# Changing a minibinder against a response regulatory domain

The target was a response regulatory domain-containing protein.

Target sequence: MTDAPSHQGLRIFAVEDESLVAMQLEDILDDLGCVVAGFAMRIDRAQDMLDAKPAIDAAILDMNIAGTKVYPVAERLRGMGIPIVFATGYGLDGIDPEWRVYPVLQKPYTTEQIARALSQTLVLTNK

Starting binder sequence: MSRRERREAFVALLAEVLAMIRNGASREEVLARLDEFSAEYPGNLKGYHPEDILENQERVARAQ

Co-folded model of the target and the binder:
């Protein structure tokens, strides 16, 4: 029996500054049946993309984008009611307490970890 | 072209760009190579700004 992936058709906005990680994440999202709503390697580009008011079901945000914390983008997505998953190179001590309500993945992550984190953040925001 | 072939081509591109940077290629030369790759593999760099890929590879080059 072949069911559609549990995340089929989800529109994912992602922010990741490393080209190889970005490619890996695109492959993971494709395997899950997700659609890339937008992909930014810089905070200013992410903000520009959000200005266009794209349709987004969930976001995957690396905590550190070229040496800067992703919080301005996260604040905007939270204000839009968009579920968030964070990714980090090291544990939780780099994540401010107000953001720890969202799932946090340790890099490197797997398809299963992304899928579970997406399910978790969707439940948290009643999606 | 298969997803595996696209991935391998992209990994090879990133290694080539890193080598270009380490050998003193100009930003214009690297950006031209990235544009050439996008034309050859139109599905690979869609939605990415070549300047952002260049900046990432510059960070990689500096880390060594």
């Amino acid at each position: 029996m072949t069911d559609a992936p549990s995340h089929q058709g989800l529109r994912i906005f992602a922010v990741e500054d490393e080209s190889l990680v970005a490619m890996q994440l695109e492959d993971i999202l494709d395997d899950l049946g997700c659609v890339v709503a937008g992909f930014a390697m810089r905070i200013d580009r992410a903000q520009d993309m959000l200005d266009a008011k794209p349709a987004i079901d969930a976001a995957i945000l690396d905590m550190n984008i070229a040496g800067t914390k992703v919080y301005p983008v996260a604040e905007r997505l939270r204000g839009m009611g968009i579920p968030i998953v964070f990714a980090t190179g090291y544990g939780l001590d780099g994540i401010d307490p107000e953001w720890r309500v969202y799932p946090v993945l340790q890099k490197p992550y797997t398809t299963e970890q992304i899928a579970r984190a997406l399910s978790q953040t969707l439940v948290l925001t009643n999606k | 072209m298969s997803r595996r072939e696209r991935r391998e081509a992209f990994v090879a591109l990133l290694a080539e760009v890193l080598a270009m940077i380490r050998n003193g290629a100009s930003r214009e030369e690297v950006l031209a190579r990235l544009d050439e790759f996008s034309a050859e593999y139109p599905g690979n760099l869609k939605g990415y700004h070549p300047e952002d890929i260049l900046e990432n590879q510059e960070r990689v080059a500096r880390a060594q």

All structures here were computed, so every effect on binding is a prediction rather than a measurement.

## Design 1

The binder received Phe10Tyr, Asn44Asp and Tyr48Phe. Phe10, in helix 1, had rested against target Ser19 and Met23. In the loop, Asn44 had no steady contact, while Tyr48 touched target Phe39 and hydrogen-bonded to Glu26.

Predicted binding was much weaker, so the starting binder remained the parent. Tyr10 kept the same neighbors, Asp44 stayed unengaged, and Phe48 met target Ala22, Phe39, Ala40 and Met41. These contacts did not single out a cause.

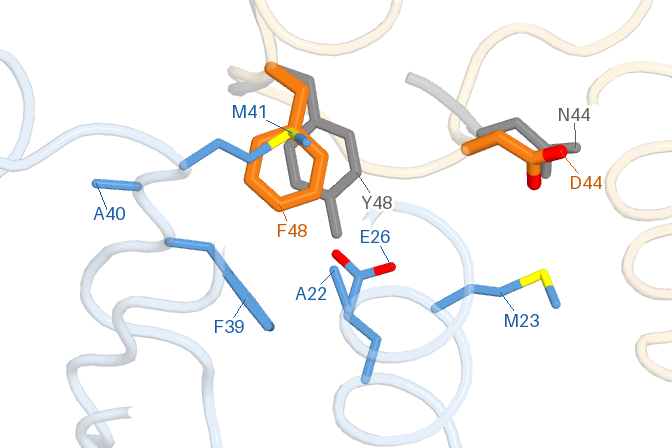
Tyr48Phe and Asn44Asp with target Ala22, Glu26, Phe39 and Met41, old side chains in gray, new in orange and target residues in blue. Here and below, any dashes link polar atoms that lie close in one sampled model; the text follows the consensus of the predictions, so the two can differ.

## Design 2

Asp52Pro replaced a helix 3 residue that lay against target Met41 and Arg42 and formed a salt bridge with Arg45.

The change was computed to be highly unfavorable and was dropped. The binder could not be placed reliably. Proline removes the negative charge and can distort a helix, and either might have contributed.

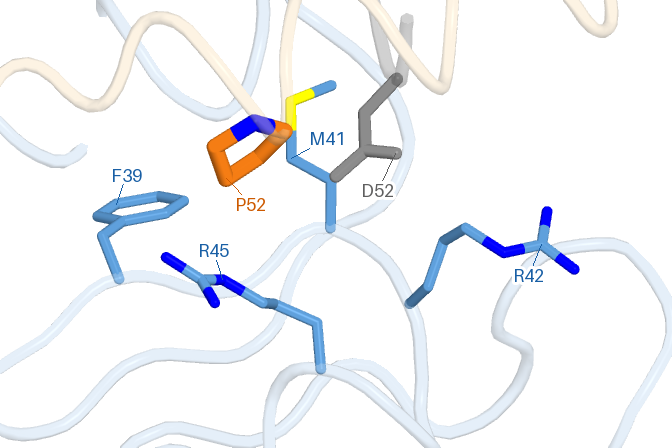
Asp52Pro with target Met41, Arg42 and Arg45.

## Design 3

Tyr48His, Glu55Asp and Arg59Met came together. Tyr48 had contacted target Glu26 and Phe39. In helix 3, Glu55 had paired with target Arg42, and Arg59 with target Asp17 while touching Ala66.

The modelled interaction got much weaker, and the parent stayed. His48 touched target Ala22 and Phe39 and Asp55 kept the salt bridge, but Met59 disengaged. Binder Asn56 also lost its hydrogen bond to the target Ser19 backbone, suggesting a loosened polar network.

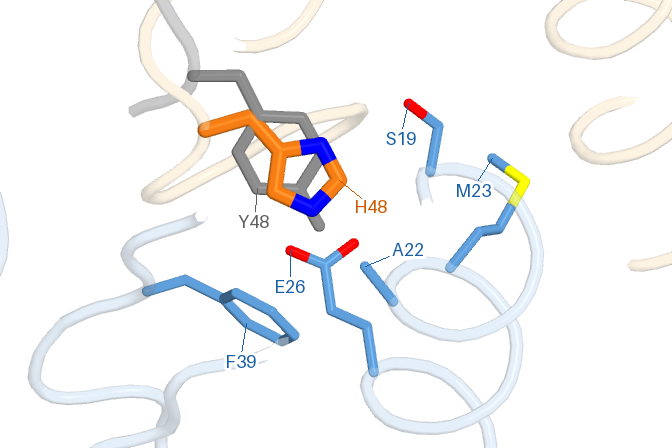
Tyr48His with target Ala22, Glu26 and Phe39.

## Design 4

Asn23Arg altered a binder helix 1 position with no lasting target contact.

Predicted binding was essentially unchanged, and the parent was retained. Arg23 also found no partner, which probably explains the indifference, although binder Arg3 lost a hydrogen bond to the target Asp27 backbone.

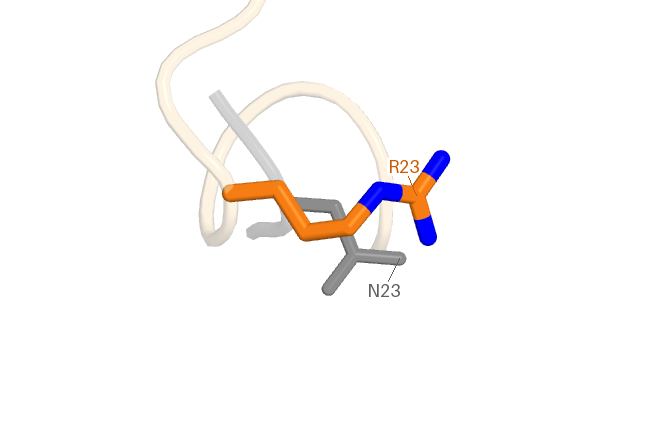
Asn23Arg, with no target residue near enough to draw.

## Design 5

His49Ile replaced a loop residue that leaned on target Arg45.

The change was predicted to destabilize the complex and was not kept. Ile49 made no steady contact. Binder Arg6 and Tyr48 gained contact with target Met23, but binder Leu14 left target Ser19 and Leu20, and binder Asp52 left target Met41. The branched side chain may have shifted how the binder sat.

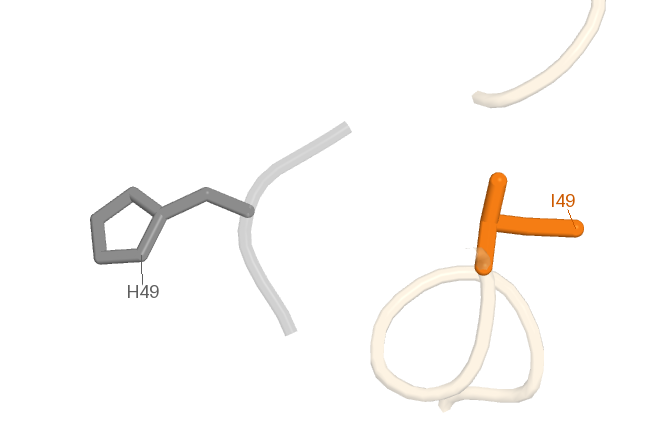
His49Ile, with the old binder overlaid on the new pose and no target residue close enough to draw.

## Design 6

This design combined Tyr48Phe, Asn56Glu and Gln57Val. Tyr48 had engaged target Glu26 and Phe39. In helix 3, Asn56 had touched target Glu18 and hydrogen-bonded to Ser19, while Gln57 had no regular partner.

Predicted binding was stronger, and all three changes entered the new parent. Phe48 gave up target Glu26 and nestled among Ser19, Ala22, Met23, Phe39 and Met41. Glu56 kept the hydrogen bonds and reached target Met41, as did binder Ile53. Fuller coverage of this largely nonpolar patch probably helped, though no single change could be credited.

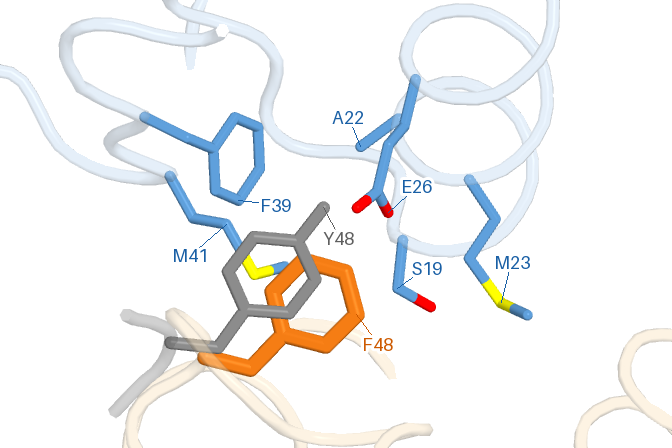
Tyr48Phe with target Ser19, Ala22, Met23, Glu26, Phe39 and Met41.

## Design 7

Asp52Thr changed a residue that now touched target Met41 and formed salt bridges with both Arg42 and Arg45.

The modelled interaction weakened sharply, leaving the parent in place. Thr52 retained only target Met41, and binder Phe48 lost target Phe39. The likely cost was charge, since neutral threonine cannot form salt bridges.

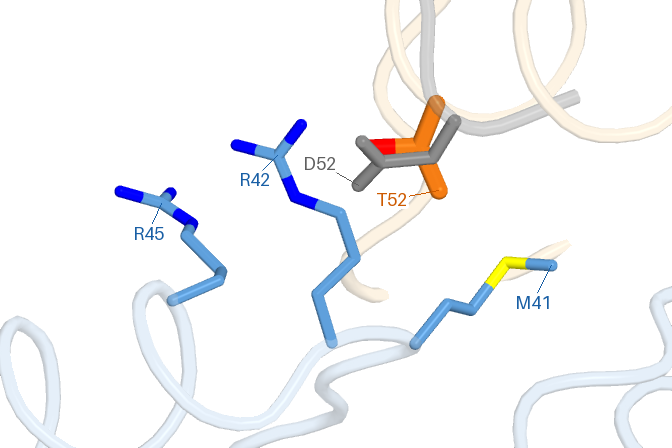
Asp52Thr with target Met41, Arg42 and Arg45.

## Design 8

The changes were Arg6His, Glu56Asp and Arg59Lys. Arg6, in helix 1, had touched target Met23 and paired with Asp27. Glu56 had contacted target Glu18, Ser19 and Met41, and Arg59 target Asp17 and Ala66.

Together they were computed to be strongly unfavorable and were discarded. His6 and Lys59 had no steady partners, while Asp56 held its hydrogen bonds but lost target Met41. Charge was preserved at 56 and 59, so reach and shape may have mattered there.

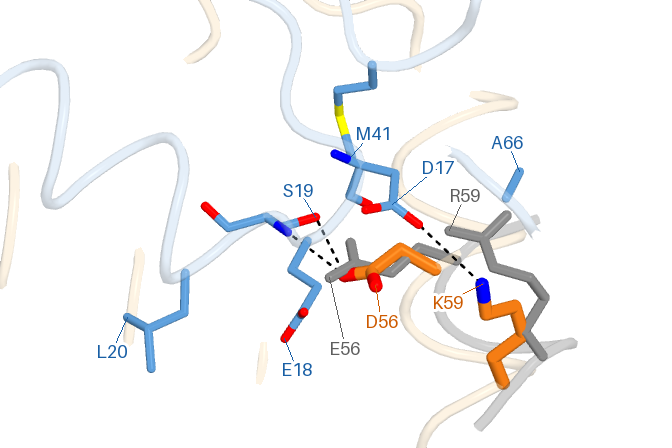
Glu56Asp and Arg59Lys with target Asp17, Ser19, Met41 and Ala66.

## Design 9

Asp52Pro was applied to the current parent, where Asp52 met target Met41, Arg42 and Arg45.

Predicted binding was weaker, so aspartate stayed. Pro52 touched target Met41 and Arg42 without salt bridges, and binder Phe48 left target Ala22 and Phe39. New backbone hydrogen bonds from binder Lys46 and Gly47 to target Glu26 apparently did not compensate.

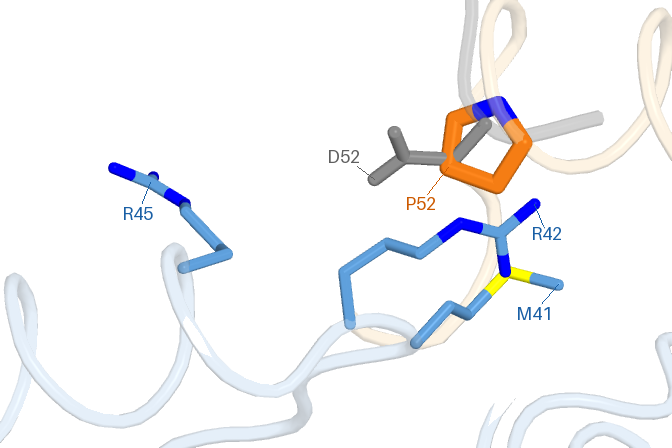
Asp52Pro with target Met41, Arg42 and Arg45.

## Design 10

Arg3Tyr replaced a helix 1 residue that formed salt bridges with target Asp27, Asp30 and Asp31.

This change was computed to be unfavorable and was set aside. Tyr3 lay against target Met23, Gln24 and Asp27, but a neutral ring was presumably a poorer match for the acidic cluster.

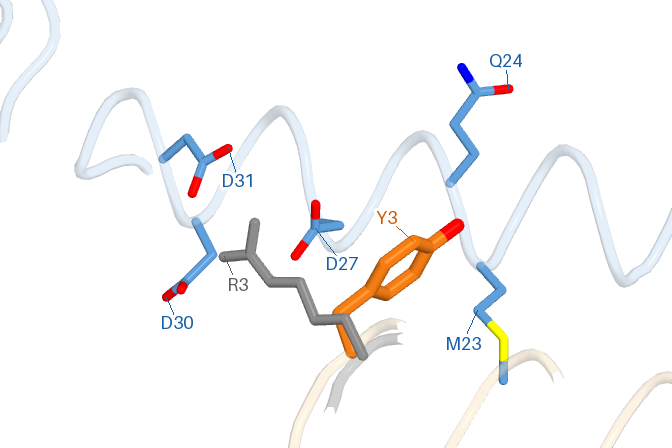
Arg3Tyr with target Met23, Gln24, Asp27, Asp30 and Asp31.

## Design 11

Arg3Lys, His49Met and Ile53Val were made together. Arg3 had paired with the target's aspartate cluster, His49 had touched target Arg45, and Ile53, in helix 3, target Met41.

The modelled interaction got weaker, and none was kept. Lys3 bridged to target Asp30 and Asp31 but only touched Asp27. Met49 stayed on target Arg45, while Val53 merely grazed target Met41. The lost salt bridge and thinner packing were both plausible costs.

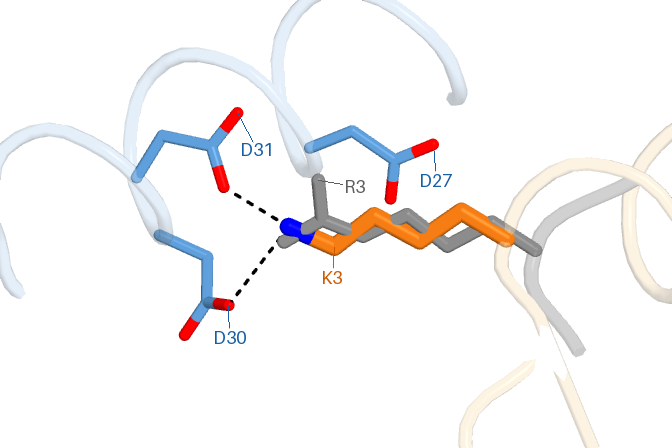
Arg3Lys with target Asp27, Asp30 and Asp31.

## Design 12

This design carried Arg3Ala, Phe10Ala and His49Gln. Arg3 had engaged the target aspartates, Phe10 had covered target Ser19, Leu20 and Met23, and His49 had met target Arg45.

The set was predicted to destabilize the complex, and the parent remained. Ala3 scarcely reached target Asp27, Ala10 kept only target Met23, and Gln49 still touched target Arg45. The alanines probably sacrificed charge pairing and packing, though their effects were not separated.

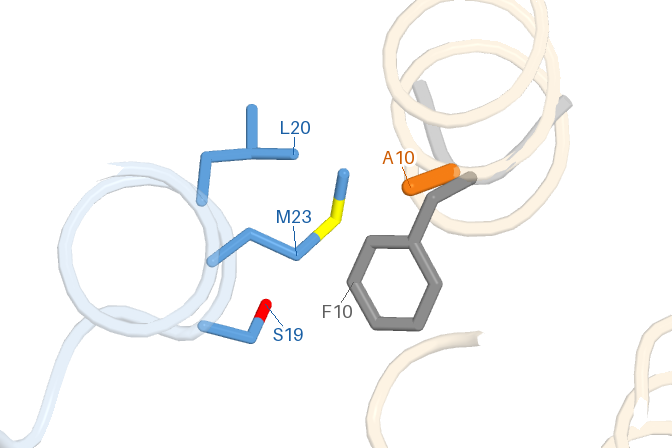
Phe10Ala with target Ser19, Leu20 and Met23.

## Design 13

Asp52Trp put a large aromatic residue where aspartate had contacted target Met41, Arg42 and Arg45.

Predicted binding was far weaker, and the change was dropped. Trp52 sat on target Ala22, Met23, Phe39 and Met41, while binder Phe48 lost much of that patch. Tryptophan seemed both to forfeit the salt bridges and to compete with Phe48.

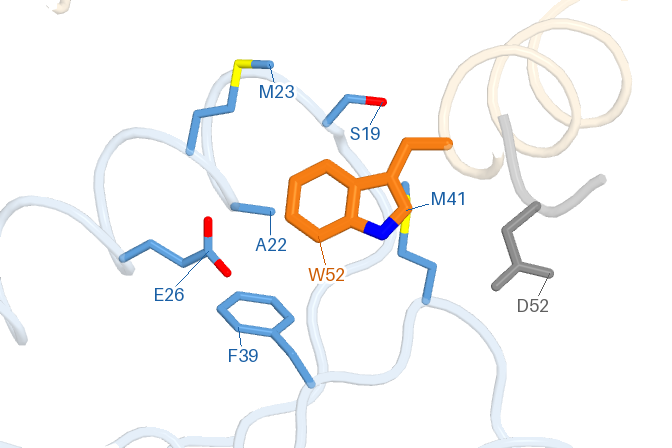
Asp52Trp with target Ala22, Met23, Phe39 and Met41, the old binder overlaid on the new pose.

## Design 14

Arg3Val, Asp52Asn and Ile53Leu altered residues that had contacted, respectively, the target's aspartate cluster, its Met41, Arg42 and Arg45, and its Met41 alone.

The combination was predicted to destabilize the complex greatly and was discarded. No dependable binding arrangement emerged. Removing charged partners from both helices was a plausible cause, but there were no contacts to confirm it.

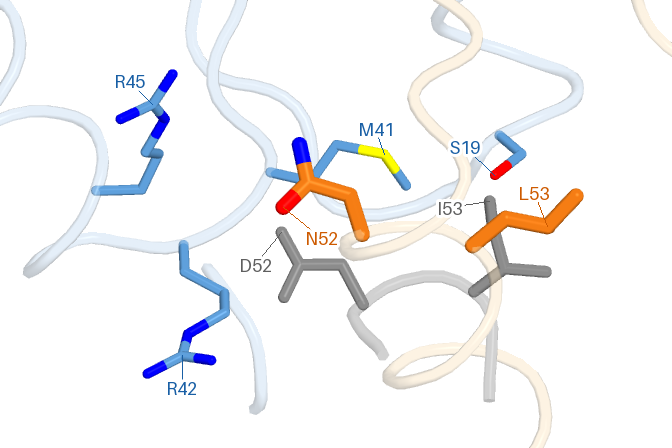
Asp52Asn and Ile53Leu with target Met41, Arg42 and Arg45.

## Design 15

The binder received Arg6Met, Gly47Ala and His49Ser. Arg6 had contacted target Met23 and Asp27. In the loop, Gly47 had brushed target Phe39, and His49 had rested on target Arg45.

The modelled interaction weakened, so the parent stood. Met6 and Ser49 disengaged. Ala47 settled against target Phe39, which binder Phe48 lost, and binder Ile53 left target Met41. The losses apparently outweighed the gain.

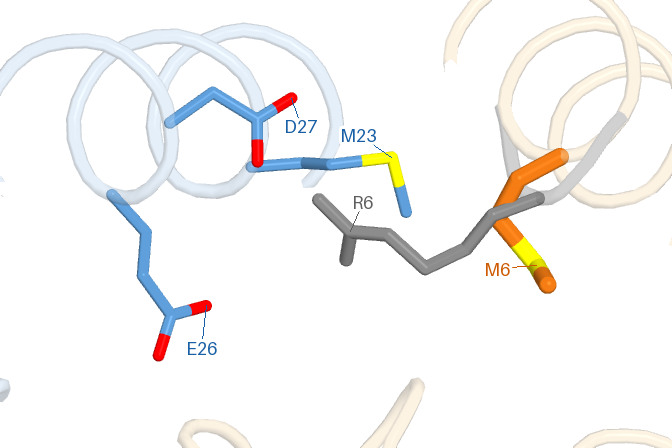
Arg6Met with target Met23, Glu26 and Asp27.

## Design 16

Arg7Lys, Ile53Val and Glu56Leu came together. Arg7, in helix 1, had paired with target Asp27. Ile53 and Glu56 had touched target Met41, with Glu56 also hydrogen-bonding to target Ser19.

The changes were computed to be very unfavorable and were not kept. The binder's placement became uncertain. Leucine's side chain cannot form hydrogen bonds, which offered one possible explanation, though the other changes might have contributed.

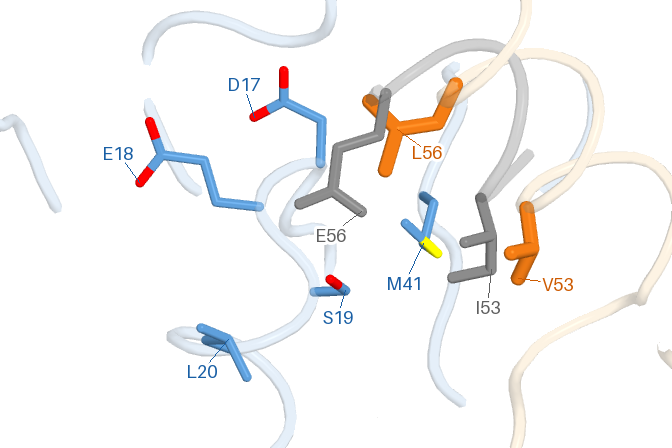
Glu56Leu and Ile53Val with target Glu18, Ser19 and Met41.

## Design 17

Phe10Met replaced the helix 1 ring that lay against target Ser19, Leu20 and Met23.

The change was predicted to stabilize the complex and was carried forward. Met10 touched target Leu20 and Met23 but no longer Ser19. The contacts alone did not explain the gain, though flexible methionine may have fitted this nonpolar surface more comfortably.

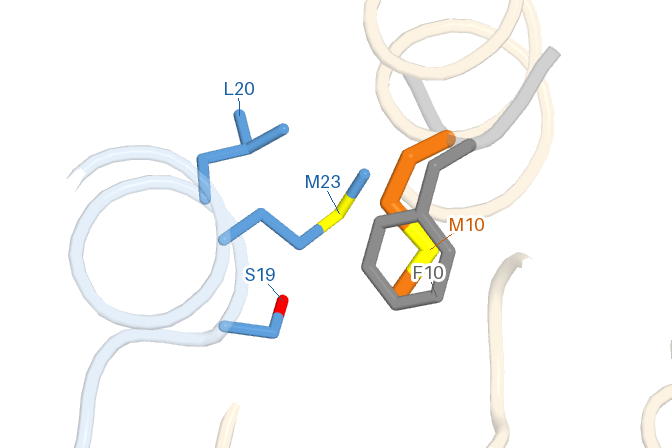
Phe10Met with target Ser19, Leu20 and Met23.

## What this target wants from a binder

Design 17 was the best overall, carrying Phe10Met, Tyr48Phe, Asn56Glu and Gln57Val. Its predicted binding was much stronger than the starting binder's, and its interface was modelled with confidence.

Final sequence: MSRRERREAMVALLAEVLAMIRNGASREEVLARLDEFSAEYPGNLKGFHPEDILEEVERVARAQ

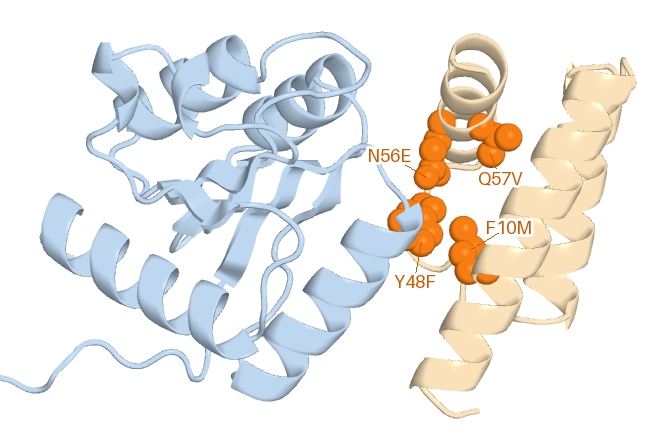
The final complex, with the target pale blue, the binder pale orange and side chains that differ from the start as orange spheres.

The predictions favored a nonpolar center flanked by complementary charges. Binder Met10, Val11 and Leu14 covered target Leu20, while binder Phe48 spanned target Ala22, Met23, Phe39 and Met41, the last shared with binder Ile53. Among the retained changes, only methionine at 10 was shown to be favored on its own.

Around that center, they favored arginine at 3 for target Asp27, Asp30 and Asp31, and histidine at 49 and especially aspartate at 52 beside target Arg45. Grouped changes gave less direct support for binder Arg6 at target Asp27, binder Glu55 at target Arg42, binder Glu56 hydrogen-bonded to target Ser19, and binder Arg59 at target Asp17.

The predictions argued against neutralizing positions 3 or 52, crowding Phe48 with another large ring, or assuming that a shorter side chain of the same charge would preserve a contact.